# Reshaping a nanobody against NT5C

The target is the deoxypyrimidine-specific 5' nucleotidase type C protein (NT5C) from Comamonas: MTSSKYGPNKLAEQCSRVIFLDFDGVLHPPRAIAGARPPLEPHEIRAGWPGTFQHLGILADLLQKHSNIAVVVSSSWRIFLNDAQLGELLAPIARWYGGSIGNPQIGRDVAIRAWLELNAITDYVVLDDKPKFFPGPPGSWPTLILCESETGISDISVQQKLRDWMNLHTDSMSTATEGELRLLGQEPQRAEPV

The starting binder is a 119-residue nanobody: QLQLVESGGGLVQAGGSLRLSCTASGRALLMGWFRQGPGKEREFVALIVVSRDKTYYADSVKGRFTISRDNAKNTLYLQMNSLKSEDTAVYYCAADTTKSGLSKDFQYWGKGTRVTVSS

Co-folded model of the target and the binder:
Amino acid sequence: MTSSKYGPNKLAEQCSRVIFLDFDGVLHPPRAIAGARPPLEPHEIRAGWPGTFQHLGILADLLQKHSNIAVVVSSSWRIFLNDAQLGELLAPIARWYGGSIGNPQIGRDVAIRAWLELNAITDYVVLDDKPKFFPGPPGSWPTLILCESETGISDISVQQKLRDWMNLHTDSMSTATEGELRLLGQEPQRAEPV
Amino acid sequence: QLQLVESGGGLVQAGGSLRLSCTASGRALLMGWFRQGPGKEREFVALIVVSRDKTYYADSVKGRFTISRDNAKNTLYLQMNSLKSEDTAVYYCAADTTKSGLSKDFQYWGKGTRVTVSS
Repeated sequence: MTSSKYGPNKLAEQCSRVIFLDFDGVLHPPRAIAGARPPLEPHEIRAGWPGTFQHLGILADLLQKHSNIAVVVSSSWRIFLNDAQLGELLAPIARWYGGSIGNPQIGRDVAIRAWLELNAITDYVVLDDKPKFFPGPPGSWPTLILCESETGISDISVQQKLRDWMNLHTDSMSTATEGELRLLGQEPQRAEPV
Repeated sequence: QLQLVESGGGLVQAGGSLRLSCTASGRALLMGWFRQGPGKEREFVALIVVSRDKTYYADSVKGRFTISRDNAKNTLYLQMNSLKSEDTAVYYCAADTTKSGLSKDFQYWGKGTRVTVSS
């Protein structure tokens, strides 16, 4: 069944786990969008910069069989694209698409934190290639998966970190033990940091 | 329709203090302060998630400015200390009433109150 709408399919109330998704340096290398000058429509982006989102299929494959994850756009592309236009570009992951963090004037870090508070989400990861957007003392962003801009999510180590997070407590839902307590957000994720 | 009315702006010497108020006609989930200096784009100053009383600040004002609320009066405050000439701006109160997160722009804006910091 093909969707006739590109708006968000996931509401925060329907999911307990969130991926905050950057675009540039995550879904494509920065070179893939070189020379683009906003504002641009989705069809202009596809026609003029066909290498954009070249890694989106990798994310789509990783998301398979995970129905309790929402993907929320944190990219600066939200400045010139509305949620429906962002959803159009993200069609391969439409089942998980939960809109964007909104107002770009707030800065990415504050917007993510406010979004988490408003939606009562404690179980999340951030996919981004720019550490400068995530300031604060060490440990302020324990679930930041930092990508190399040139490889983004195509990097096997990034994929493995994301897969490890996606699979955390998935099997334990059926046993209703330690995994259930952690999935209900009573305590932060306790994955061993390195 | 949520109405936001700012007050408390004025002229103050560098190093001084000023408290801004924003009275809201109803409840909001998210409230904040923005400012626009001469010839500049509007920029974020401070934000409060009302239900959780959780606050966030722009780096340029951390440690000097404090956002707070009086729930009984539906009033948002911005206490501004150690003011600098760079803080000269029109200050806007903004609010959202939806739970689904931040919109592209805040839903509701006040008309602003002017703060001038003289050296």

The site is largely helical, with hydrophobic residues among polar and charged ones. Binder F34, F44 and F106 gather around target I106, while binder Y56, V49 and L30 lie along target V110 to L118. Binder R52 and K54 meet target E117, and binder K104 reaches target D83. Numbering is sequential along each chain, with no antibody scheme.

All structures and binding effects here are computed, and none is measured. Each trial changes the baseline, the best design so far.

## 1. L102F

With L102F, would you expect a stronger or weaker binder? Neither; predicted binding is comparable, and the baseline stays.

Binder L102 has no stable target contact, and phenylalanine only grazes target S100, G102 and N103. The larger ring apparently finds little to rest against.

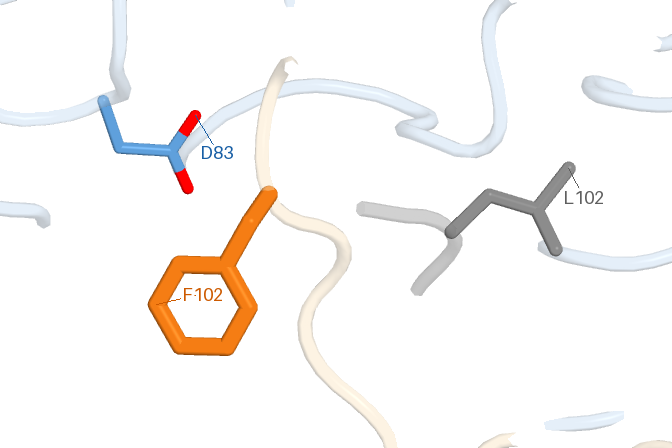
L102F near target D83, with the old binder laid onto the new pose (old side chain gray, new orange, target residues blue). Throughout, dashed lines are the polar contacts of just the one model drawn; a bond that most other predictions lack is treated as absent in the text.

## 2. K104N

Is it correct that K104N outperforms the baseline in predicted binding? No, it underperforms and is dropped.

Binder K104 forms a salt bridge with target D83, hydrogen-bonds to the backbone of R78 and L81, and rests against R78 and N82. Asparagine only skims this region, probably because it lacks lysine's reach and charge.

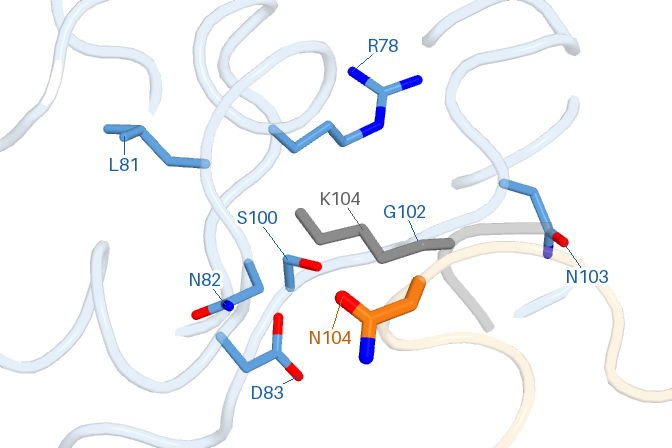
K104N beside target R78, L81, N82 and D83.

## 3. R52W+K104Q

True or false: R52W+K104Q is predicted to favor binding? False; it is strongly disfavored and is discarded.

In the baseline, binder R52 hydrogen-bonds to the backbone of target E117 and touches A120, while binder K104 pairs with target D83. The variant cannot be placed reliably. Removing two positive charges near acidic target residues may be costly, but neither change can be singled out.

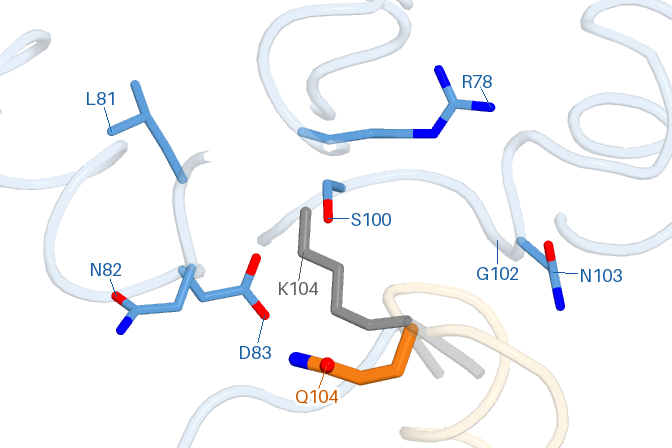
K104Q near target R78, L81, N82 and D83.

## 4. L30F

Does L30F make a better predicted binder? No, a far worse one, so leucine stays.

Binder L30 rests against target L118, whereas the variant has no dependable pose. A rigid ring might crowd this spot or disturb the binder's loop, though no contacts are available to confirm either.

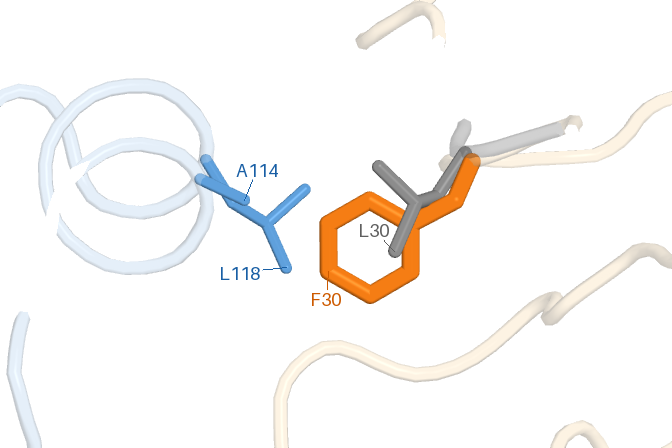
L30F beside target A114 and L118.

## 5. L30I+K104N

If L30I+K104N were made, would you expect stronger or weaker binding? Much weaker, by prediction, and the pair is dropped.

Binder L30 meets target L118 and binder K104 meets target D83, but the variant finds no convincing placement. It fares worse than K104N alone, suggesting that isoleucine, which branches closer to the backbone, adds a penalty.

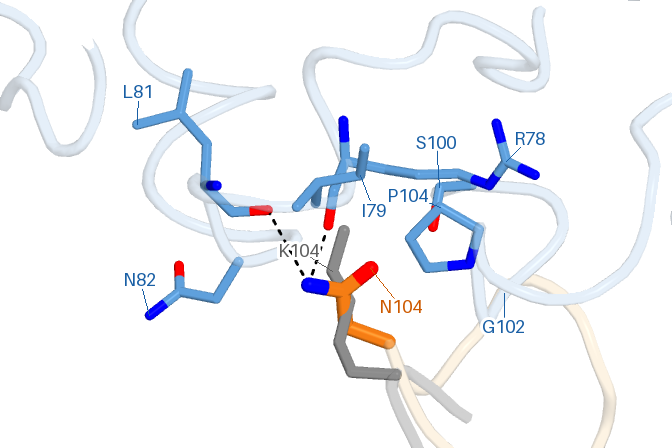
K104N near target R78, I79, L81 and N82.

## 6. K104S

Is it correct that K104S beats the baseline in modelled binding? No, it does worse, and lysine remains.

Serine merely brushes target R78, N103 and P104, losing lysine's hydrogen bonds and its salt bridge to target D83. Like asparagine, it seems too short to replace lysine in this pose.

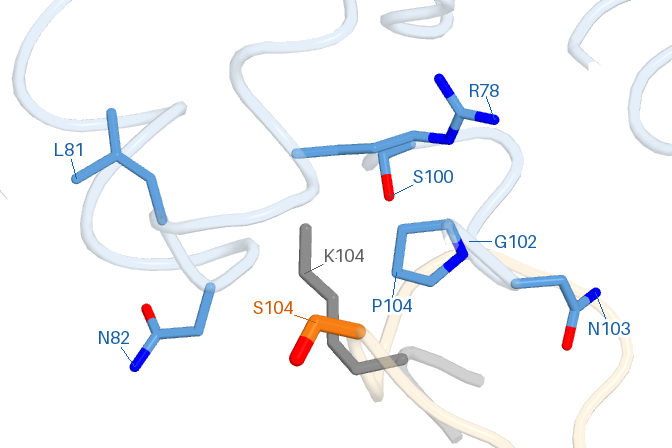
K104S among target R78, L81, N103 and P104.

## 7. K99F

True or false: K99F should favor binding? False; predicted binding falls sharply, and the baseline stands.

Binder K99 only lightly touches target E13, L118 and N119, yet phenylalanine leaves the complex without a reliable pose. Those faint contacts do not explain so large a loss.

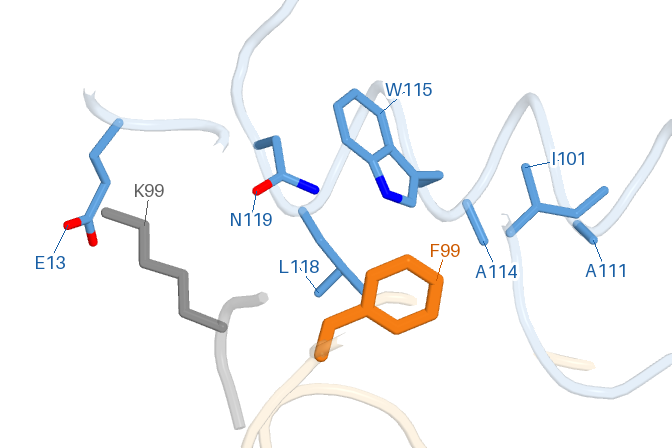
K99F laid onto the earlier design's pose, near target E13, W115, L118 and N119.

## 8. R52E

Does R52E improve predicted binding? No, it makes it far worse and is rejected.

Arginine's contacts with target E117 and A120 disappear as the binder takes a different pose. There, glutamate forms salt bridges with target R78 and R108 and contacts S76 and F133. Repulsion from target E117 may disfavor the original placement. New salt bridges alone do not make a better design.

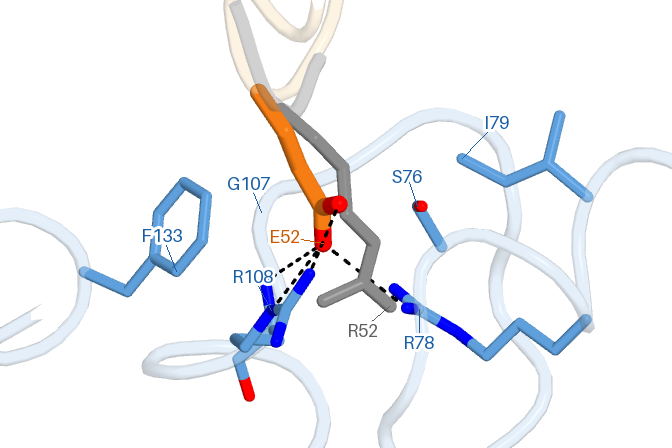
R52E near target S76, R78, R108 and F133, with the old binder laid onto the new pose.

## 9. K54L

Would you expect K54L to give a stronger or weaker binder? The prediction is weaker, so lysine stays.

Binder K54 lies against target E117, which leucine hardly reaches. Binder R42 and R52 also lose their hydrogen bonds to target Q105 and E117, and binder V49 loses target L118. A positive side chain beside the glutamate may help seat the wider interface.

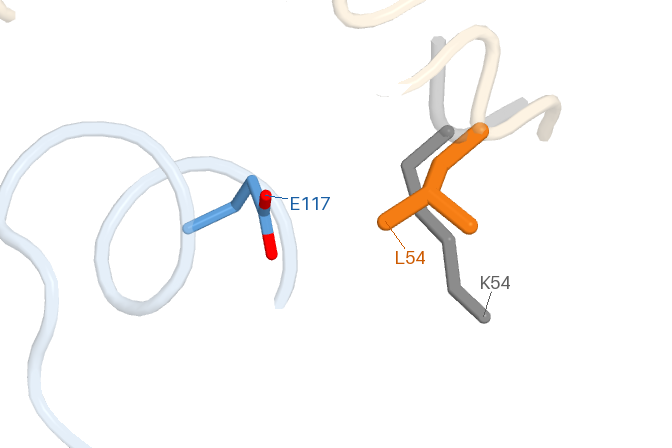
K54L beside target E117.

## 10. F106V

Is it correct that F106V outperforms the baseline in computed binding? Yes, and it becomes the new baseline.

Binder F106 presses against target N103 and I106, while valine makes no lasting contact. The gains lie elsewhere: binder K99 now meets target N119 and hydrogen-bonds to it through its own backbone, and the backbones of binder L102 and target N103 pair up. Removing bulk plausibly lets the binder's loop settle differently.

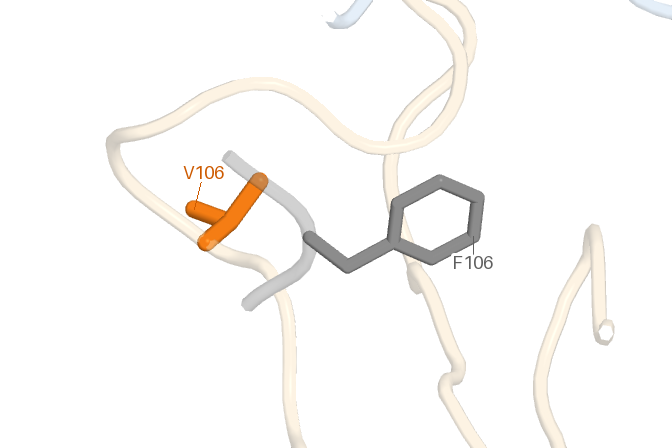
F106V with the old binder laid onto the new pose and no target residue close enough to draw.

## 11. K104N

True or false: on this baseline, K104N is predicted to favor binding? False; it makes little difference and is not kept.

Binder K104 now touches target I79 and hydrogen-bonds to its backbone, while asparagine grazes target R78, I79, N103 and P104. The salt bridge to target D83 is already absent, which may explain why this change costs less than in trial 2.

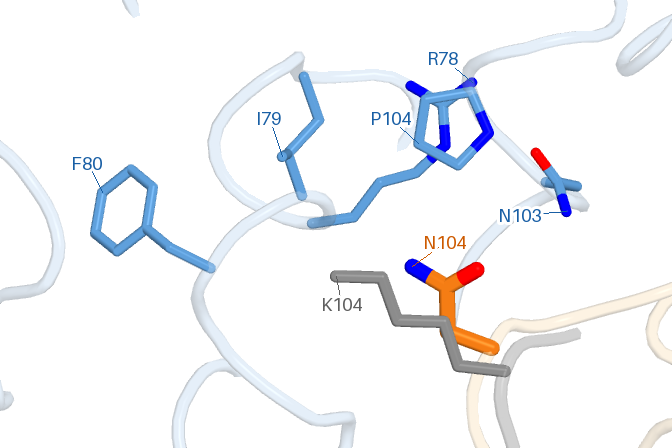
K104N near target R78, I79, N103 and P104.

## 12. D105P

Does D105P make a better predicted binder? Yes, and it joins F106V in the baseline.

Binder D105 has no persistent contact, and proline only brushes target N103. However, binder L102 now rests against that asparagine and the backbone of binder S103 hydrogen-bonds to it, although binder L30 loses target L118. Proline restricts the backbone and may steady a useful loop shape.

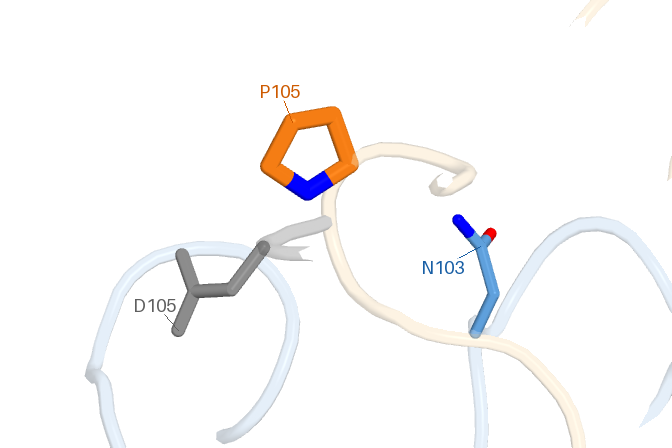
D105P beside target N103, with the old binder laid onto the new pose.

## 13. Y56F+K99D

With Y56F+K99D, would you expect stronger or weaker binding? Far weaker in the model, so neither change is kept.

Phenylalanine retains tyrosine's contacts with target V110, R113 and A114, and binder F34 gains target Q105. Aspartate loses binder K99's packing and backbone hydrogen bond with target N119. This points toward K99D, but the trial does not separate the changes.

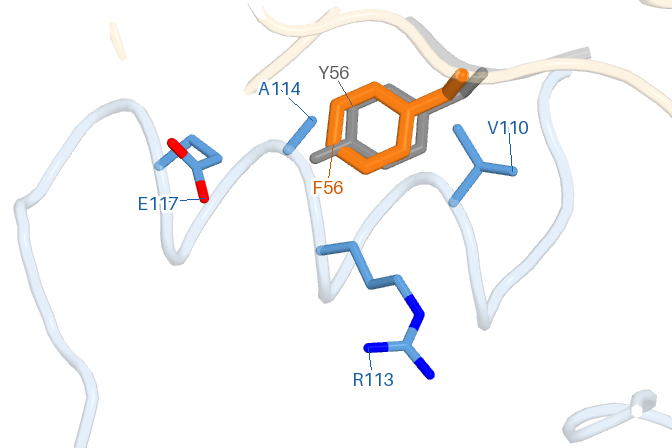
Y56F against target V110, R113, A114 and E117.

## 14. Y56W

Is it correct that Y56W surpasses the baseline in predicted binding? No, it is on par, and tyrosine stays.

Tryptophan covers target V110, R113 and A114 as tyrosine does, and also reaches E117. This helix face seems to accept a larger ring without rewarding it.

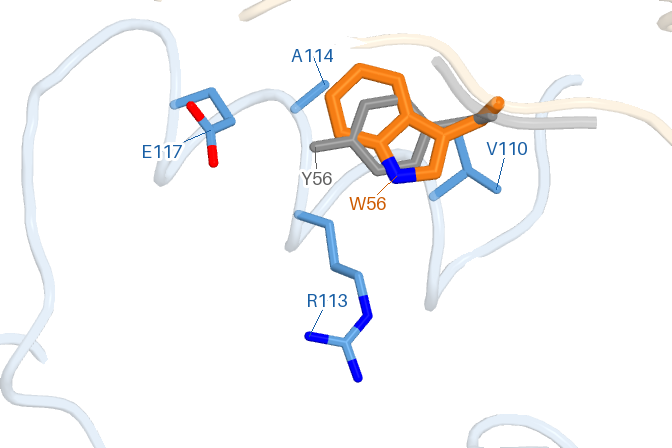
Y56W against target V110, R113, A114 and E117.

## 15. S100K+L102F

True or false: S100K+L102F is predicted to favor binding? True, and both changes are kept.

Binder K100 preserves serine's backbone pairing with target G102 and adds a salt bridge to target D83, a hydrogen bond to target S100, and packing against target S100 and I101. Binder F102 keeps the backbone bond to target N103 but loses leucine's packing against N103 and I106. Elsewhere, binder L47 gains target V110 and A114, binder Y56 gains target E117, and binder V49 loses target A114. Lysine looks the likelier contributor, but it is never tried alone, and L102F is neutral alone only on an earlier baseline.

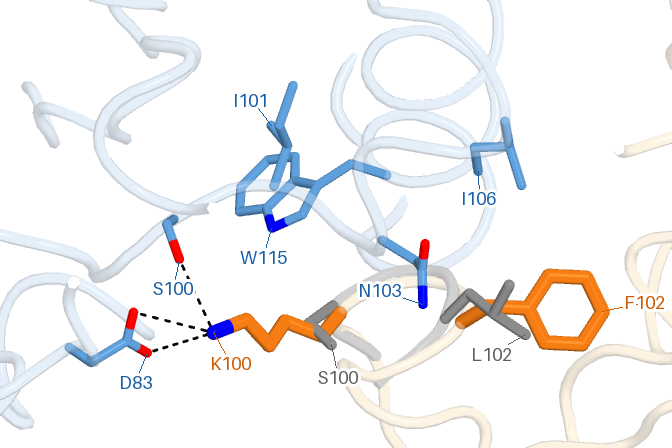
S100K+L102F among target D83, S100, I101, N103 and I106.

## What this target wants

The best design, F106V+D105P+S100K+L102F, is predicted to bind far better than the start, with a confidently modelled interface: QLQLVESGGGLVQAGGSLRLSCTASGRALLMGWFRQGPGKEREFVALIVVSRDKTYYADSVKGRFTISRDNAKNTLYLQMNSLKSEDTAVYYCAADTTKKGFSKPVQYWGKGTRVTVSS

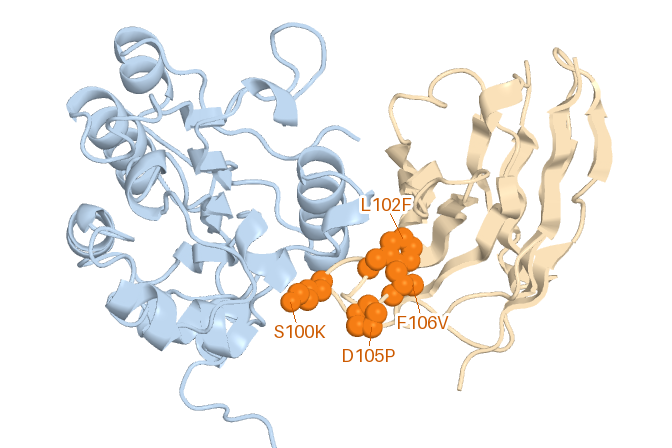
The final complex, with the target pale blue, the binder pale orange and side chains that differ from the start as orange spheres.

The predictions favor aromatic and aliphatic side chains over the target's helical surface: binder F34 and F44 at target I106, and binder L47, V49 and Y56 along target V110 to L118. Tryptophan serves about as well at binder position 56. They also favor long, positive side chains near target acids, with binder R52 and K54 at target E117 and binder K100 at target D83.

The binder's loop contributes backbone hydrogen bonds to target G102, N103 and N119, and does best with proline at 105 and valine at 106. Binder K104 appears to matter most when it reaches target D83.

In the binder, the predictions argue against reversing the charge at 52, placing leucine at 54, or putting phenylalanine at 30 or 99. Keeping K99 is the safer choice, even in poses where its contacts look slight.